A valine on a helix of the target sat at the centre of this site, with four binder side chains gathered around it. The target was a RidA/YER057c/UK114 family protein from Pseudomonadota, and the binder was a nanobody. Every structure and outcome here was computed, and none was measured.

The target sequence: MSINRISSNPRLSGAVTFADLVFLSGQVPGASTEVGAQTREVLEKIDVLLAEAGSDKDHLLSATIYLKDIGEDFAAMNEAWSAWLTPGQAPTRTTVQAELARPQVRVEITVIAARR

The starting nanobody: DVQLVESGGGLVQAGGSLRLSCAASGFTFSSNAMYWGRQAPGKGREWVSFIDPDGSDTAYASSVKGRFTISRDNAKNTLYLQMNNLKPEDTALYYCAKVTSLSDGNIDLSWGQGTQVTVSS

The two are predicted to dock like this:
């Protein structure tokens, strides 16, 4: 078996690798209140977890973005997302509205990537 | 209570070298993954390099791979970044960060204040 688990506890792992694939648990902001800033914080956490798992944002395959209020938050989230990506390296992406764990959290992002 | 103090920055000519240090206190250094990030003027923060708690696995951003080497001395609670063949594009505030895994699968990042690196052409 070639499954490697990173930052595990009894309920989940922060990241899992299987063969050439990397899966991240969803990342949420900590302190920021504005959705653009929240998105930048989440993307920085994703950068760190991808690096730990032997990947990076240029090897993204798929992203799922959950927004508390898609009508209100989509534009600012999308600005931060687009600024973070390397041109020509965008993954597949789904963006949907969802009830998130805490009232102040407006964005959560999970990704699947290929190993470098 | 976590403290990360970066040092070793300065002004250097292109092609030169610098070694950055990050002195850590207030946590069990050897139990945490660490990373170096940087922020150039007018740009967002970007990751530079990552190292596992025991130093057995490292990673580098493509822009620095082959020129920068991350290392750690767990006996001295110190993280290092050896930077060789420096380019003007490497000019930035460099900071180290402690990576903490949270129970919900998130991570938390604790940063130092940074040390300035300026590369003249």
């Amino acid at each position: 078996m070639s499954i490697n688990r990173i930052s595990s506890n009894p309920r989940l792992s922060g990241a899992v690798t299987f063969a050439d694939l990397v899966f991240l648990s969803g990342q949420v902001p900590g302190a920021s209140t504005e959705v653009g800033a929240q998105t930048r914080e989440v993307l920085e956490k994703i950068d760190v977890l991808l690096a730990e798992a032997g990947s990076d944002k240029d090897h993204l395959l798929s992203a799922t973005i959950y927004l508390k209020d898609i009508g209100e938050d989509f534009a600012a989230m999308n600005e931060a997302w687009s600024a973070w990506l390397t041109p020509g390296q965008a993954p597949t992406r789904t963006t949907v509205q969802a009830e998130l764990a805490r009232p102040q959290v407006r964005v959560e992002i999970t990704v699947i990537a290929a190993r470098r | 209570d976590v403290q990360l103090v970066e040092s070793g920055g300065g002004l250097v000519q292109a092609g030169g070298s610098l070694r950055l240090s990050c002195a850590a206190s207030g946590f069990t250094f050897s139990s945490n993954a660490m990373y170096w990030g940087r922020q150039a003027p007018g740009k967002g923060r970007e990751w530079v390099s990552f190292i596992d708690p025991d130093g057995s696995d490292t990673a580098y951003a493509s822009s620095v791979k082959g020129r920068f080497t991350i290392s750690r001395d767990n006996a001295k609670n110190t993280l290092y970044l050896q930077m060789n063949n420096l380019k003007p594009e490497d000019t930035a505030l460099y900071y180290c960060a402690k990576v903490t895994s949270l129970s919900d699968g998130n991570i938390d990042l604790s940063w130092g204040q940074g040390t300035q690196v300026t590369v003249s052409s």

Numbering runs sequentially along each chain and follows no antibody scheme. That valine was Val48, and its helix also presented Glu44, Lys45, Leu49, Ala51 and Glu52. Nearby target loops offered Ser7, Asn9, Gln27 and Val28 to the binder's CDR3 loop. Each step began from the template, the best design so far, and substitutions were carried forward only when they improved on it.

## Step 1: Position 50

With phenylalanine 50 to histidine, the predicted grip neither tightened nor loosened. This CDR2 residue still touched the target's Ala51 but left Glu52. Elsewhere, binder Tyr35 gained a hydrogen bond to Glu52 and binder Leu102 met target Leu12, perhaps compensating.

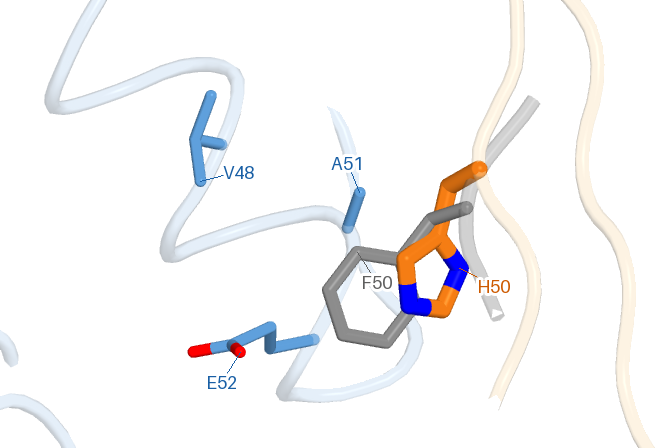
Phenylalanine 50 (gray) to histidine (orange), with target Val48, Ala51 and Glu52 in blue. Each close-up shows one of several predicted models, with close polar atoms joined by dashes; the text counts only contacts that most of the models share.

## Step 2: Positions 50 and 107

The variant with phenylalanine 50 to methionine and isoleucine 107 to threonine was dropped for weaker predicted binding. In CDR3, Ile107 had nestled against target Lys45, Val48 and Leu49. Polar threonine may have suited that greasy patch poorly, but the variant could not be placed reliably, and neither substitution was isolated.

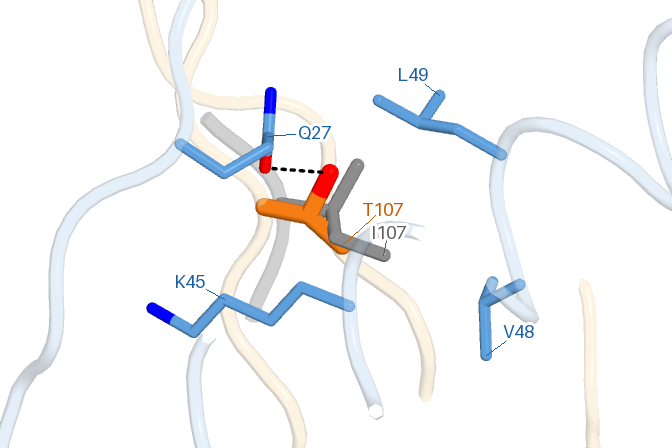
Isoleucine 107 to threonine, near target Lys45, Val48 and Leu49.

## Step 3: Positions 35 and 109

Versus the template, tyrosine 35 to isoleucine with leucine 109 to tyrosine was predicted to bind far worse. Tyr35 in CDR1 and Leu109 in CDR3 had both leaned on target Val48. Reshaping them together left no dependable model of the complex.

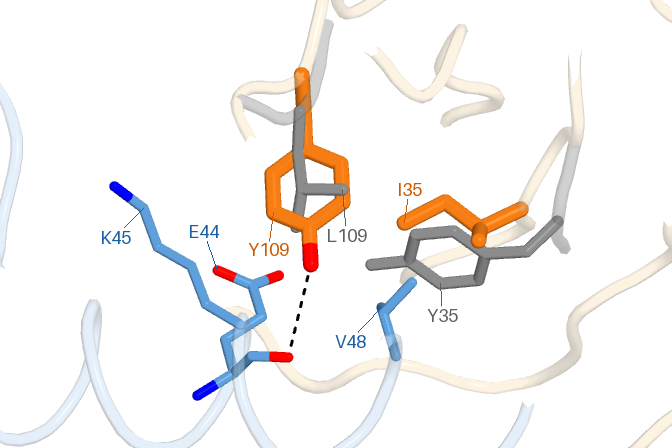
Tyrosine 35 to isoleucine and leucine 109 to tyrosine, near target Glu44 and Val48.

## Step 4: Positions 101 and 107

Carrying serine 101 to threonine and isoleucine 107 to leucine, the binder was expected to attach about as firmly. Thr101 kept the hydrogen bond to target Ser7 and added some packing, while Leu107 reproduced isoleucine's contacts. Both preserved the original chemistry.

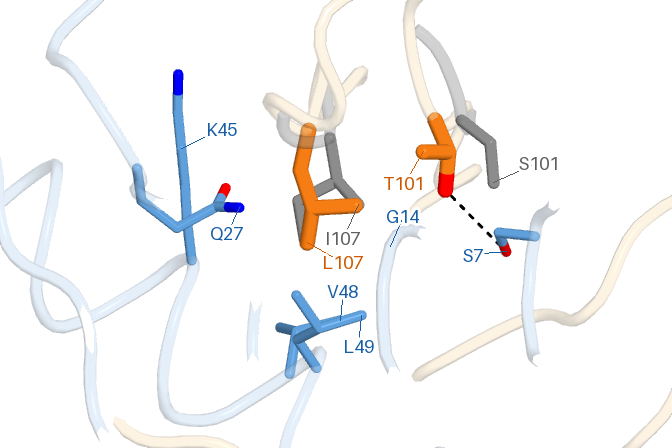
Serine 101 to threonine and isoleucine 107 to leucine, near target Ser7, Lys45 and Val48.

## Step 5: Position 106

Asparagine 106 to aspartate seemed, in the prediction, to bind far less strongly. Asn106 had rested on target Gln27 and hydrogen-bonded to the backbone of Val28. Aspartate has a similar shape but is charged and lacks the amide donor, which may be why no clear binding mode emerged.

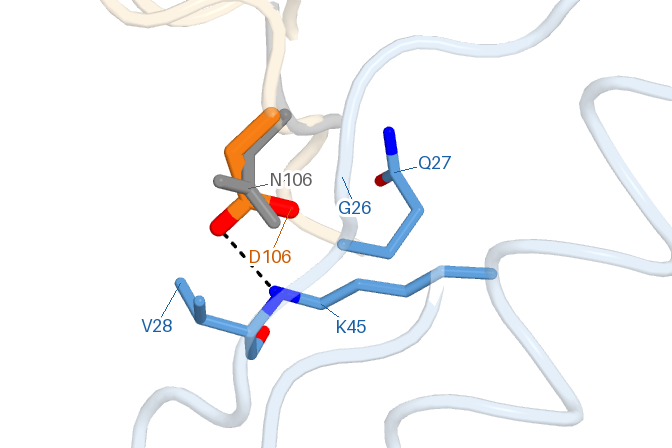
Asparagine 106 to aspartate, near target Gln27 and Val28.

## Step 6: Position 101

With serine 101 to aspartate, the modelled grip loosened. Serine had hydrogen-bonded to target Ser7, and the variant's placement was uncertain. Since threonine had been tolerated, this spot probably preferred a neutral hydroxyl to a charge.

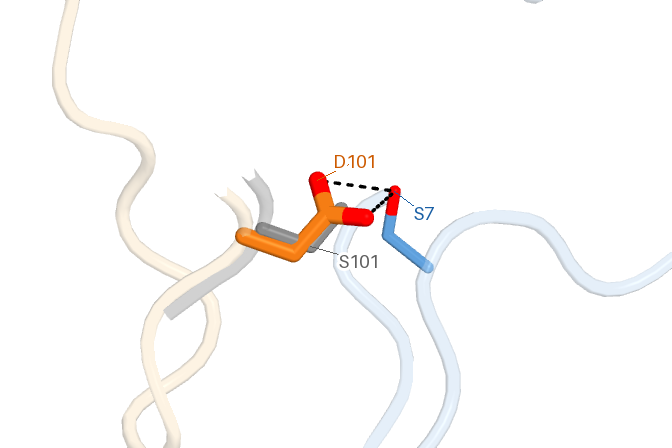
Serine 101 to aspartate, beside target Ser7.

## Step 7: Position 107

The isoleucine 107 to tyrosine variant was dropped, with far worse predicted binding. No trustworthy arrangement was found. The space by target Lys45, Val48 and Leu49 had accepted leucine, but a large aromatic ring plausibly did not fit.

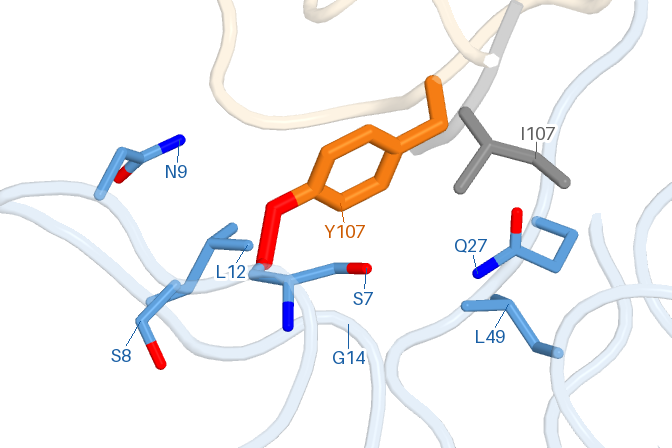
Isoleucine 107 to tyrosine, with target Ser7, Leu12, Gln27 and Leu49.

## Step 8: Position 103

Versus the template, serine 103 to methionine was predicted to bind about equally well. This CDR3 residue held target Asn9 through a backbone hydrogen bond, which survived the substitution. Methionine's added packing against Asn9 brought no evident benefit.

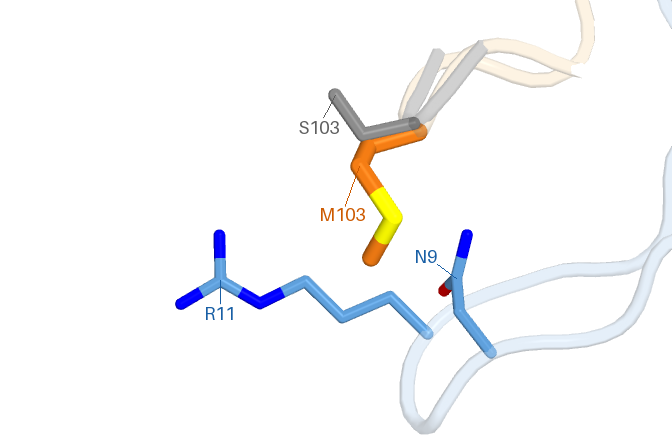
Serine 103 to methionine, near target Asn9 and Arg11.

## Step 9: Position 106

Carrying asparagine 106 to serine, the binder was expected to attach more firmly, and it became the template. Serine stayed against target Gln27 but lacked the hydrogen bond to Val28 in this model, so the contacts did not explain the gain. A smaller, neutral polar group may simply have fitted more easily.

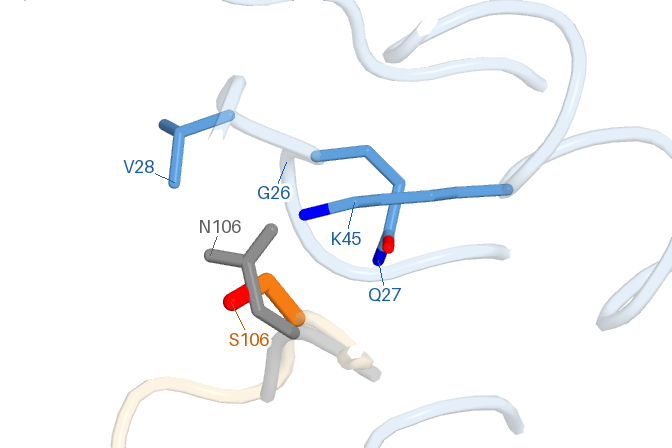
Asparagine 106 to serine, near target Gln27 and Val28.

## Step 10: Position 107

Isoleucine 107 to valine seemed, by computation, to bind about as strongly as the new template. Valine kept the backbone hydrogen bonds to target Gln27 and Lys45 but no longer reached Val48 or Leu49. Apparently some of that packing was dispensable.

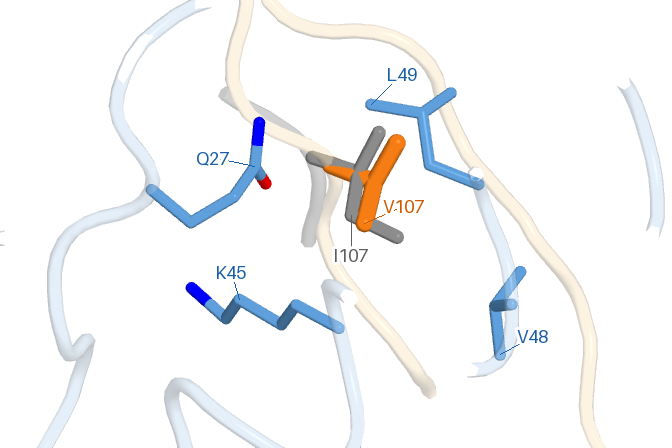
Isoleucine 107 to valine, near target Gln27, Lys45, Val48 and Leu49.

## Step 11: Positions 35 and 104

With tyrosine 35 to tryptophan and aspartate 104 to leucine, the predicted grip loosened sharply. Tyr35 had lain against target Val48, whereas Asp104 only grazed target Leu12 and Val28. Crowding by tryptophan was one possibility, but the geometry was unresolved and either substitution could have been responsible.

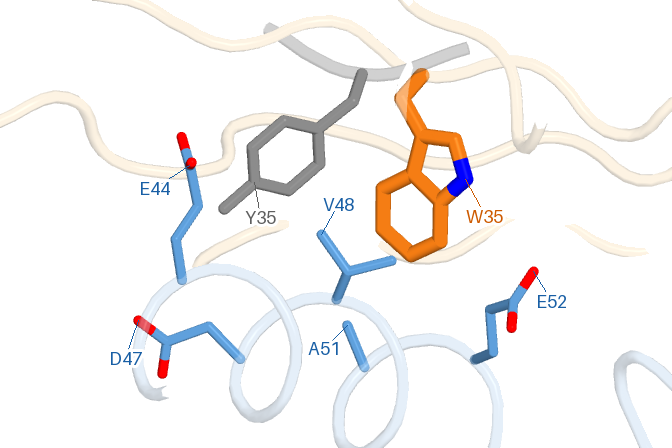
Tyrosine 35 to tryptophan, near target Val48 and Glu52.

## Step 12: Positions 50 and 106

The variant with phenylalanine 50 to tyrosine and serine 106 to threonine was dropped for worse predicted binding. Tyr50 gained a hydrogen bond to target Glu52 but lost the Val48 contact that phenylalanine made in this template. Thr106 added contact with target Val28. New contacts were no guarantee of improvement.

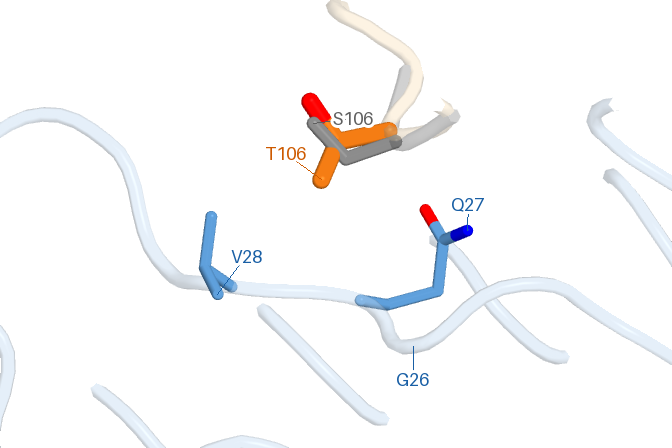
Serine 106 to threonine, near target Gln27 and Val28.

## Step 13: Positions 106 and 107

Versus the template, serine 106 to alanine with isoleucine 107 to valine was predicted to bind worse. Ala106 still touched target Gln27, while Val107 lost target Val48. Valine alone had been neutral, which pointed to the missing serine hydroxyl, or to the combination.

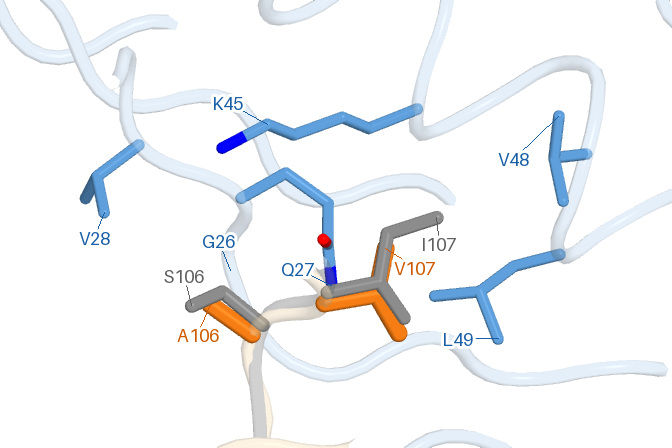
Serine 106 to alanine and isoleucine 107 to valine, near target Gln27, Lys45 and Leu49.

## Step 14: Position 109

Carrying leucine 109 to lysine, the binder was expected to attach far less firmly. Leucine had covered target Glu44, Lys45 and Val48, and the variant found no convincing position. Despite the nearby glutamate, burying a charge beside Val48 and Lys45 was probably costly.

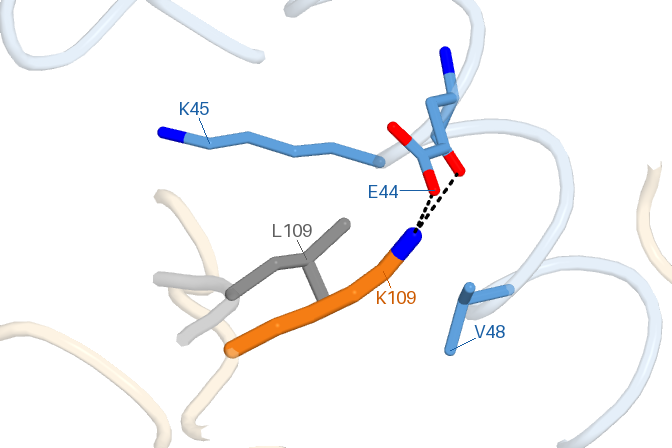
Leucine 109 to lysine, near target Glu44, Lys45 and Val48.

## Step 15: Positions 59 and 108

Alanine 59 to isoleucine with aspartate 108 to tyrosine seemed, as modelled, to bind far less strongly. Ala59 in CDR2 had sat against target Ala51, and Asp108 had just brushed target Lys45. Both substitutions added bulk, but without a reliable structure the cause stayed open.

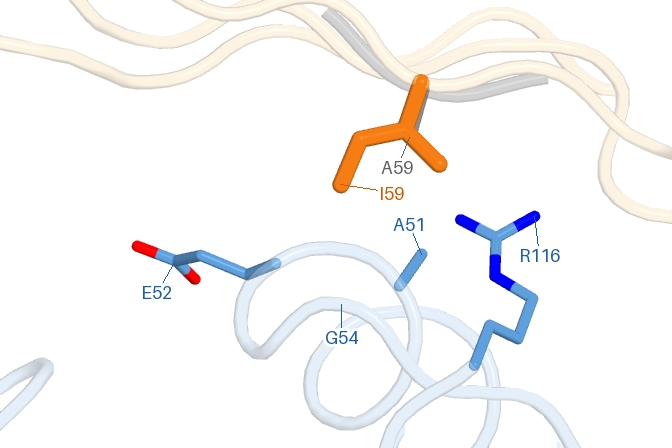
Alanine 59 to isoleucine, near target Ala51 and Glu52.

## Step 16: Positions 105 and 106

With glycine 105 to threonine and serine 106 to histidine, the computed grip loosened greatly. Both original residues had met target Gln27, glycine through a backbone hydrogen bond. Larger side chains may have blocked that close approach, though the new arrangement was too uncertain to tell.

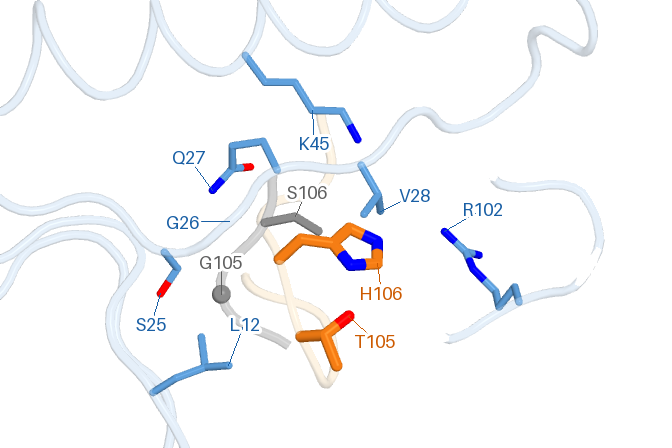
Glycine 105 to threonine and serine 106 to histidine, near target Gly26, Gln27 and Val28.

## Step 17: Positions 50 and 107

The variant with phenylalanine 50 to tyrosine and isoleucine 107 to aspartate was dropped, its predicted binding far worse. It yielded no credible complex. A carboxylate facing target Val48 and Leu49 was the likelier problem, although tyrosine could have contributed.

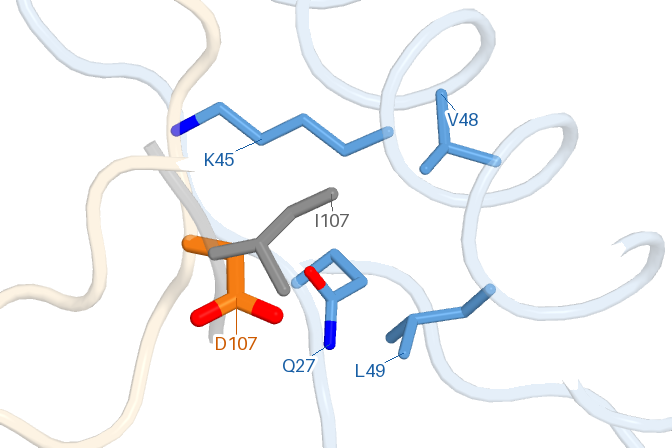
Isoleucine 107 to aspartate, laid onto the template's pose, near target Lys45, Val48 and Leu49.

## Step 18: Positions 32 and 35

Versus the template, asparagine 32 to tyrosine with tyrosine 35 to histidine was predicted to bind far better, and both CDR1 substitutions were carried forward. His35 kept the contact with target Val48 and also touched and hydrogen-bonded to Glu52, as suits a compact polar ring. Binder Arg45 gained packing against target Glu44. Position 32 made no steady contact before or after, so histidine was the more visible explanation, but the two were never separated.

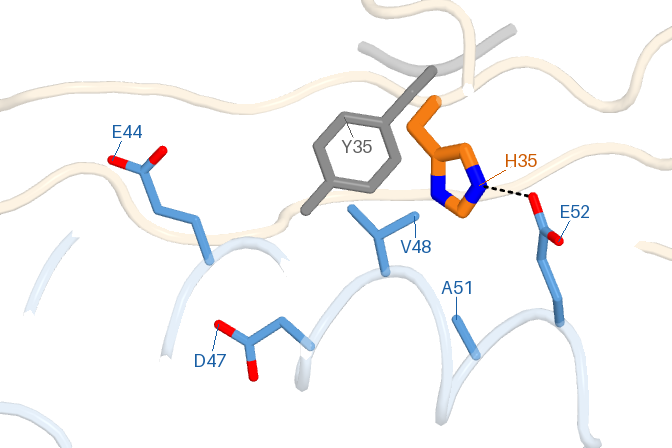
Tyrosine 35 to histidine, near target Glu44, Val48 and Glu52.

## Step 19: Position 99

Carrying valine 99 to histidine, the binder was expected to attach far less firmly. His99 in CDR3 retained valine's contact with target Val48 and formed a hydrogen bond to Glu52, but binder His35 lost its hold on that glutamate. The newcomer appeared to have displaced a better interaction.

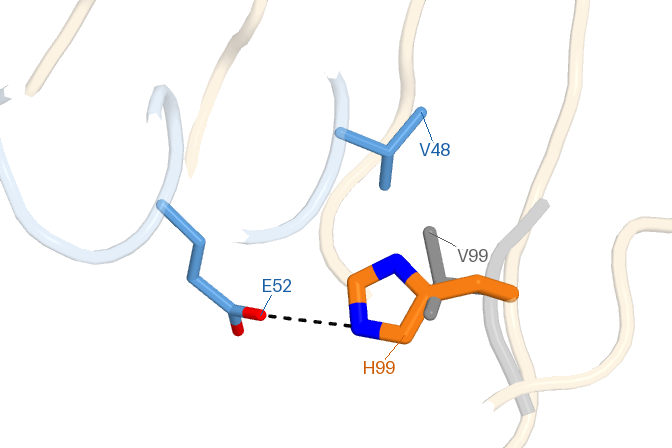
Valine 99 to histidine, near target Val48 and Glu52.

## What the target wanted

The best design came from step 18 and was predicted to bind far better than the start, with a confidently modelled interface. It carried asparagine 32 to tyrosine, tyrosine 35 to histidine and asparagine 106 to serine.

Its sequence: DVQLVESGGGLVQAGGSLRLSCAASGFTFSSYAMHWGRQAPGKGREWVSFIDPDGSDTAYASSVKGRFTISRDNAKNTLYLQMNNLKPEDTALYYCAKVTSLSDGSIDLSWGQGTQVTVSS

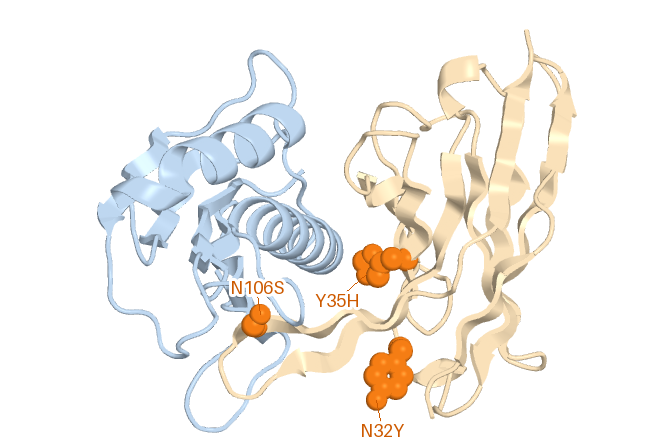
The final complex, with the target pale blue, the binder pale orange and the substituted side chains as orange spheres.

The predictions favored surrounding target Val48 with aliphatic side chains at binder positions 99, 107 and 109, together with His35 reaching target Glu52, a choice tested only alongside Tyr32. At the edges, binder Arg45 formed a salt bridge with target Glu44, binder Trp47 covered target Asp47 and Ala51, and binder Phe50 lay against Glu52.

Along the target's loops, they favored small hydroxyl side chains at binder positions 101 and 106, with backbone hydrogen bonds from 103, 105 and 107. In the final model, Ser106 hydrogen-bonded to both target Gln27 and the backbone of Val28.

They disfavored aspartate at 101 or 106, lysine at 109, tyrosine at 107, and a second histidine competing for target Glu52. Less certainly, because those substitutions came in pairs, they also argued against polar residues at 107 and extra bulk where the binder already lay close to the target.